Side-chain changes in a minibinder against a dienelactone hydrolase domain protein

The target was a eukaryotic dienelactone hydrolase domain-containing protein, possibly a single domain of it. Its site consisted of a beta strand and the helices and loops around it.

Target sequence: MTNLDFPQAVEEIKQTAEFLKQEGATKIGVTGFCMGGALTIAAGVKCPDHFACAAPFYGVPPQEYFDYSTMKVPVQAHFGAEDKLEGFSDPATAKKLEEALKKAGCEHEVHLYDGVGHAFMNGMVPEWQEKKKALGFGDHVPAQVEMAWERLFGFLGKHLS

Starting minibinder, 91 residues: EGRFFFLFRFRNDDGFDVRLRAYERDGVVIAVLSYSRRRREEDDEAVDELLRLMDRRRRRRMPPPKNPDEPVYILVVVPLEEFLRLFFGLP

Predicted complex (target, then binder):
Amino acid sequence: MTNLDFPQAVEEIKQTAEFLKQEGATKIGVTGFCMGGALTIAAGVKCPDHFACAAPFYGVPPQEYFDYSTMKVPVQAHFGAEDKLEGFSDPATAKKLEEALKKAGCEHEVHLYDGVGHAFMNGMVPEWQEKKKALGFGDHVPAQVEMAWERLFGFLGKHLS
Amino acid sequence: EGRFFFLFRFRNDDGFDVRLRAYERDGVVIAVLSYSRRRREEDDEAVDELLRLMDRRRRRRMPPPKNPDEPVYILVVVPLEEFLRLFFGLP
């Protein structure tokens, strides 16, 4: 993760979208989790002609590197209210993203989920629960996970149909 | 392109023909989830068995295609370990 070539990863996402258009895709949604959430936002900013919508989960790319106020695609972003990864996925960062999206004028929703922290969409596998506790990511709250999936599929259905 | 190293094809509870194609670079998975109501006949039994195995671990409803003949395409970008936890229930 820390050795990721972020610009190259965005280019790979763009190339994948181009491949899908050759396969017949007319509208493509992009979603992602953690670092993939940051890449989802970057794809929406850098590749607005390739994606119909973007749904990032608990990850924002460095503000110094990306001007989110240039976002042109609809965004539905999801963050845990107990997320403590400052500058990446914490509630203050989520609020800064929302303010930038308002300035951009694109359709957007930014959701903060009470009672959950980073990586809250992961399941109940016991080994993961032990790892979450060691990392300080908080509890698994099934109702919040179900709500986020419902919102995601509603959003994707709206923009991909 | 010819870079996909992981391919699943399955049908969800709503009868959609679902395809999951993925590759990994530097610990990040780029996965393509595509689905339509159209299916190839020779794949039905194998797809049904895979769906039974995977469907027990995930319960979610995918948005229906507006046009039955037009596939829906979704790119999912996620770290490899989280990909396994989200979609396969693995640690």

All structures were predicted, and every binding outcome was computed from them rather than measured.

At the start, the binder's fourth strand paired with the target's strand, with backbone hydrogen bonds from Y73, L75 and V77 to target G29, T31 and F33. Each trial changed the current lead, the best binder up to that point.

Trial 1. With V78→A adopted, the target was predicted to be held about equally tightly. On the fourth strand, valine and alanine both rested against target F33, suggesting that the smaller side chain sufficed. The starting design remained the current lead.

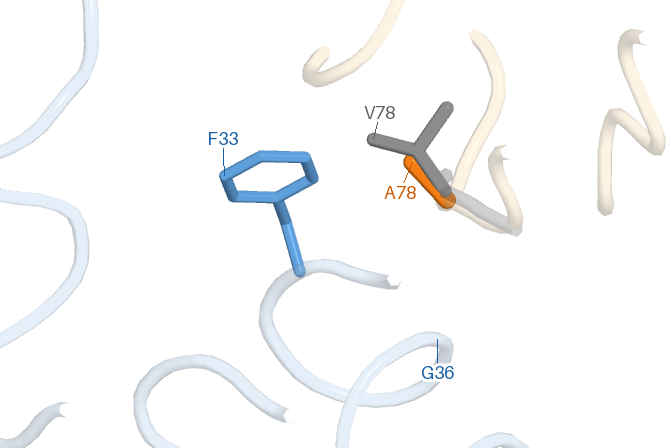
V78→A near target F33 and G36, with the old side chain gray, the new one orange and target residues blue. Here and below, any dashes link polar atoms that lie close in one sampled model; the text counts only contacts that most of the models share.

Trial 2. With the current lead as the baseline, R58→I raised predicted affinity. Arginine at this first-helix position had no steady partner, whereas isoleucine lay against target W149, plausibly a good match of nonpolar surfaces. Binder R57 also reached W149, while binder E82 lost contacts with target Y58 and N122. The change was kept.

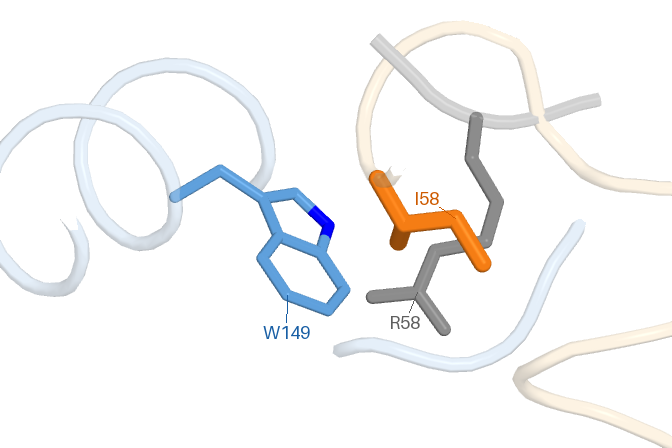
R58→I and target W149, with the old binder laid onto the new pose.

Trial 3. What D26→W did, basically, was leave modelled binding as it was. The loop aspartate had only grazed target L4, and tryptophan covered both L4 and Q8. Binder V28 and I30, however, lost contact with target L4 and I13 respectively, which may have cancelled the gain. The change was dropped.

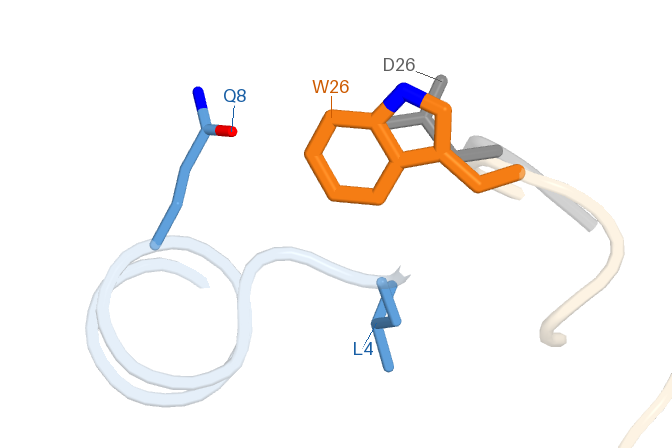
D26→W with target L4 and Q8.

Trial 4. Due to F16→R and R57→E together, the predicted interaction was greatly reinforced. On the second strand, F16 had lacked a steady contact, and arginine merely brushed target N3, L4 and Q8. In the first helix, R57 had leaned on target E146 and W149; glutamate lay against W149 and F153, despite the nearby negative charge of E146. The pose shifted, bringing binder L20 onto target T16 and F19 and binder L33 onto target I13, while salt bridges to target E12 and E23 disappeared. The new nonpolar packing may explain the gain, but neither change could be credited alone. Both were carried forward.

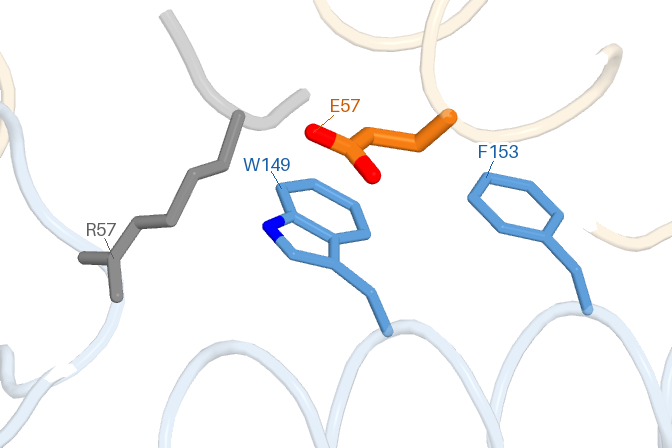
R57→E with target W149 and F153, the old binder overlaid on the new pose.

Trial 5. With N12→D in place, the binder was expected to grip the target about as tightly as before. The first-strand asparagine had hydrogen-bonded to target E12. Aspartate still touched E12 but exchanged that bond for a pairing of like charges, apparently at little cost. The current lead stayed.

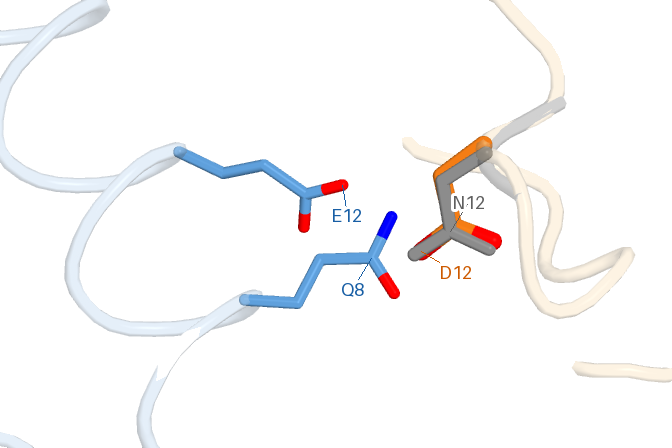
N12→D with target Q8 and E12.

Trial 6. Relative to the current lead, E57→T sharply lowered computed affinity. Glutamate had spanned target W149 and F153, but threonine reached only W149, and binder R61 lost its own contact with that ring. Reach seemed to matter more than relief from the like charge of target E146, and threonine also tends to suit helices poorly. Glutamate was retained.

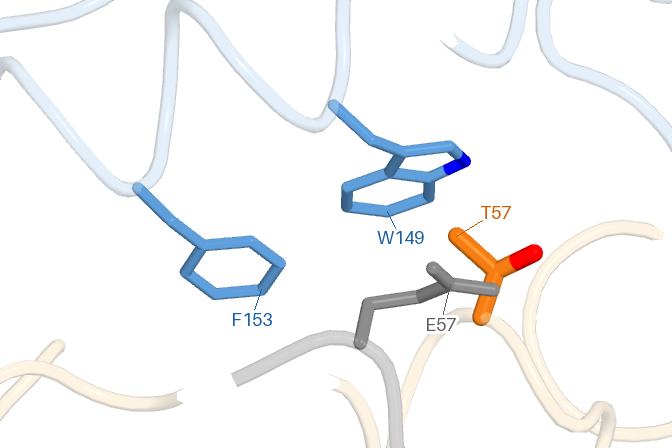
E57→T with target W149 and F153.

Trial 7. What L20→F did was reduce predicted binding. On the second strand, phenylalanine kept leucine's contacts with target T16 and F19 and added the target's own L20. The contacts did not explain the loss, though the rigid ring may have fitted less comfortably. Leucine stayed.

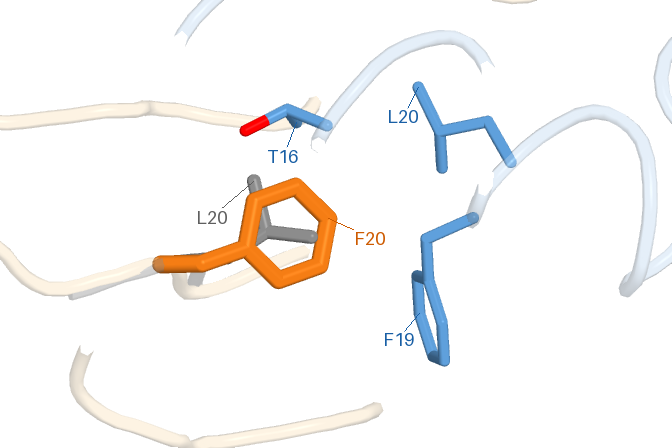
Binder L20→F with target T16, F19 and L20.

Trial 8. Owing to I58→R, the modelled interaction was reinforced. Both side chains lay against target F153, while binder Y73 gained a backbone hydrogen bond to target K27, extending the strand pairing. This reversed trial 2, but position 58 had since moved from target W149 to F153, so its preference probably depended on the pose and its neighbors. Arginine was carried forward.

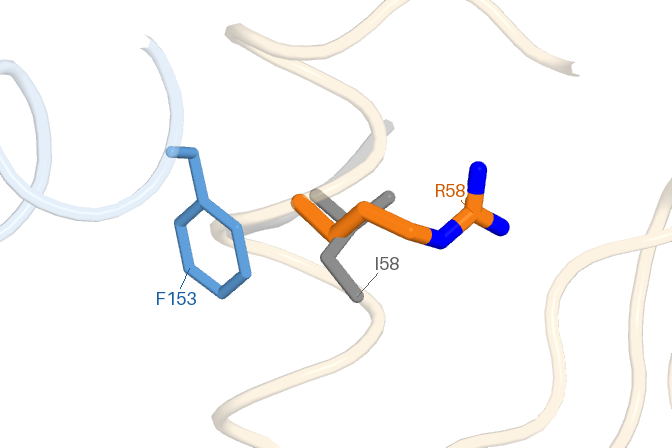
I58→R with target F153.

Trial 9. With L53→A and R61→F adopted in the first helix, the predicted hold on the target was about the same. Alanine gave up leucine's contacts with target M124 and W149. Phenylalanine lost arginine's salt bridges to target E146 and E150 but still touched W149 and E150. Binder M54 gained target F153, and binder E57 was no longer close to E146, perhaps compensating. Neither change was kept.

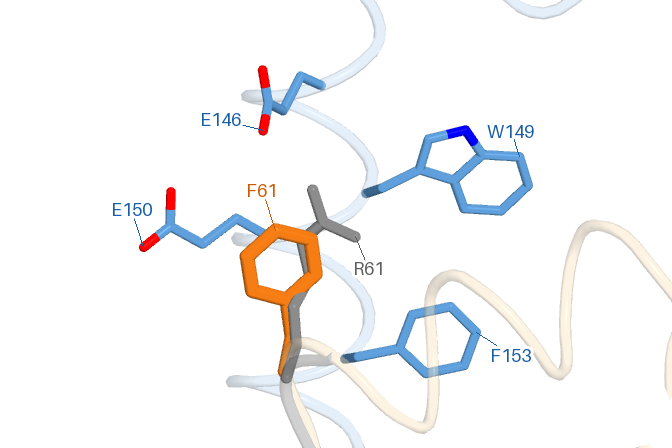
R61→F with target E146, W149, E150 and F153.

Trial 10. Against the current lead, E57→A lowered predicted affinity by a wide margin. Alanine made no lasting contact in place of glutamate's with target W149 and F153, and the binder took a different pose. As with threonine, a short side chain seemed unable to bridge the two rings. The change was discarded.

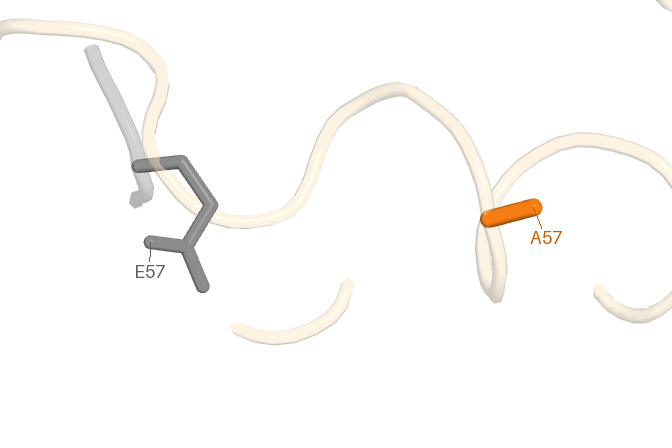
E57→A with the old binder laid onto the new pose and no target residue near enough to draw.

Trial 11. What L75→V did, in essence, was severely reduce computed binding. Leucine had sat in the middle of the paired strand, its backbone bonded to target G29 and T31 and its side chain touching T16 and F51. With valine, the binder could not be placed reliably, so its new contacts were unknown. The shorter side chain may have failed to anchor the strand. Leucine was retained.

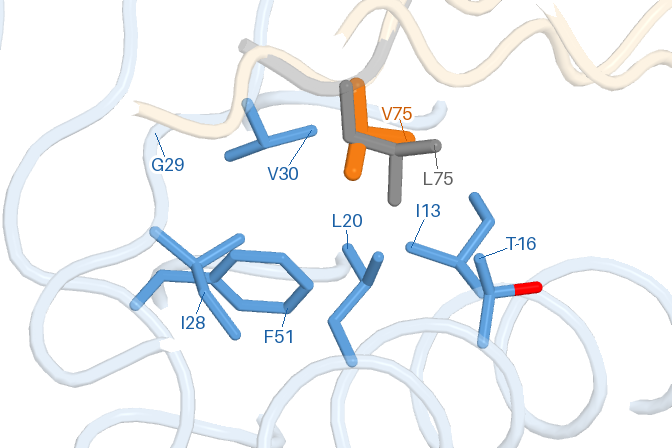
L75→V with target I13, T16, L20, I28, G29, V30 and F51.

Trial 12. After Y35→F and V76→S, the predicted interaction was essentially undisturbed. On the third strand, phenylalanine settled against target A9 and E12, which tyrosine had only skimmed. On the fourth, serine loosened valine's contact with target T31. The effects may have offset each other, or both may have been small. The current lead was unchanged.

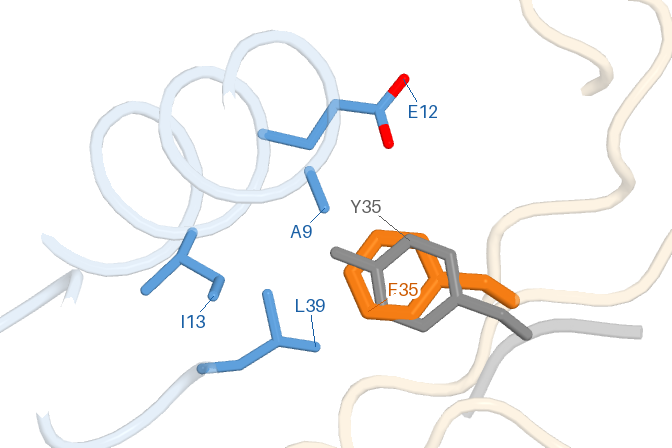
Y35→F with target A9, E12, I13 and L39.

Trial 13. With F87→Y and F88→Q adopted, the target was expected to be held about as firmly. In the second helix, position 87 traded a glancing contact with target W128 for packing against N122, and position 88, previously without a steady partner, met W128. These polar replacements offered no evident advantage and were dropped.

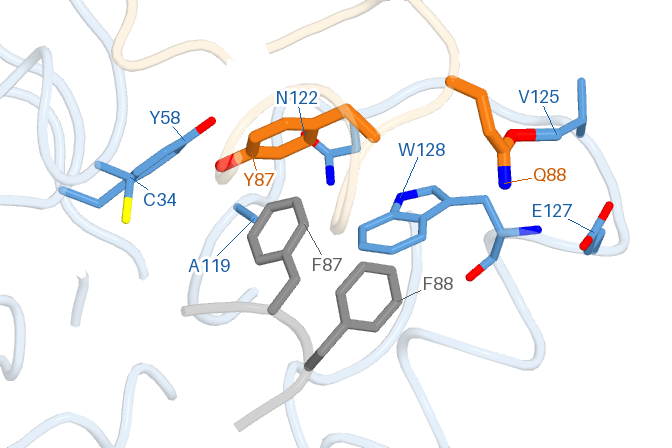
F87→Y and F88→Q near target N122, V125, E127 and W128, the old binder overlaid on the new pose.

Trial 14. Taking the current lead as the baseline, L50→Y and R61→Y greatly lowered modelled affinity. Position 50 in the first helix had no steady target contact before or after. Y61 touched target E146 and W149 but lost both salt bridges and the contact with F153. The pose shifted, taking binder L7 and F8 off target F19. Trial 9 had lost the same bridges without evident harm, so their loss alone seemed an insufficient explanation, and neither change could be singled out. Both were discarded.

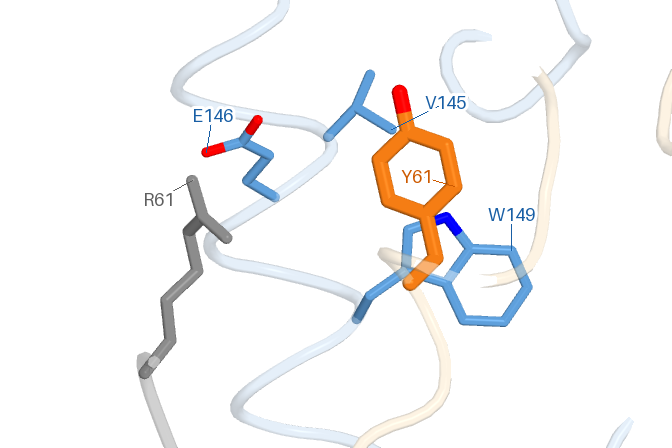
R61→Y with target V145, E146 and W149, the old binder laid onto the new pose.

Trial 15. What M62→F and L86→M did together was strongly reduce predicted binding. The flexible loop methionine had lain across target F153, L156 and G157, whereas phenylalanine met only F153. In the second helix, position 86 moved from target C34 to F33, M121, N122 and W149. Again the pose shifted and binder L7 and F8 left target F19, which may have outweighed the new contacts. The two changes were not tested separately, and neither was kept.

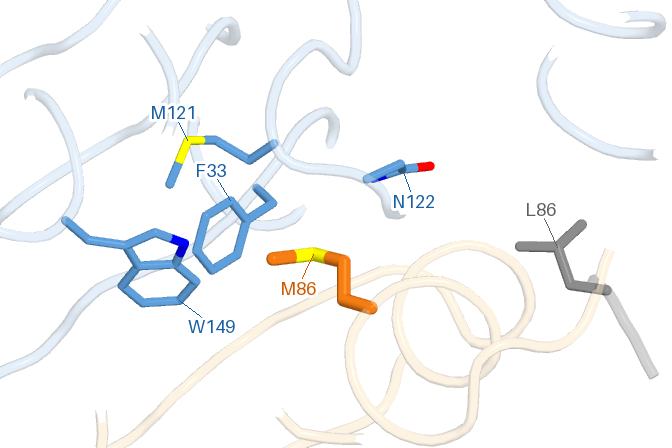
L86→M with target F33, M121, N122 and W149, the old binder overlaid on the new pose.

The best design was the one from trial 8, which differed from the start only by F16→R and R57→E. It was predicted to bind far better than the start, with a confidently modelled interface.

Final sequence: EGRFFFLFRFRNDDGRDVRLRAYERDGVVIAVLSYSRRRREEDDEAVDELLRLMDRERRRRMPPPKNPDEPVYILVVVPLEEFLRLFFGLP

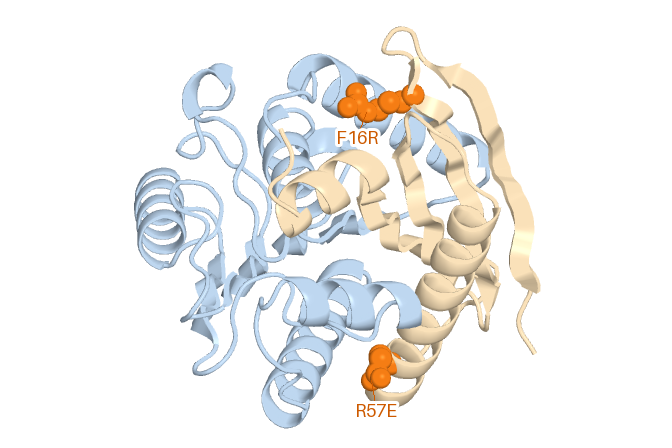
The final complex, with the target pale blue, the binder pale orange and side chains that differ from the start as orange spheres.

The predictions favored a binder strand paired with target K27, G29 and T31 and carrying aromatic or aliphatic side chains at positions 73 to 77, notably leucine at 75. On one flank, nonpolar binder residues L7, F8, L20 and L33 covered target I13, T16 and F19, with leucine preferred to phenylalanine at 20. On the other, the long side chains of binder E57, R58, R61 and M62 covered the patch around target W149 and F153, in a pose that arrived with R16 and E57 together. The predictions argued against shortening position 57 or 75 and against the paired changes that pulled the first strand off target F19, and they gave no reward for simply adding aromatic bulk.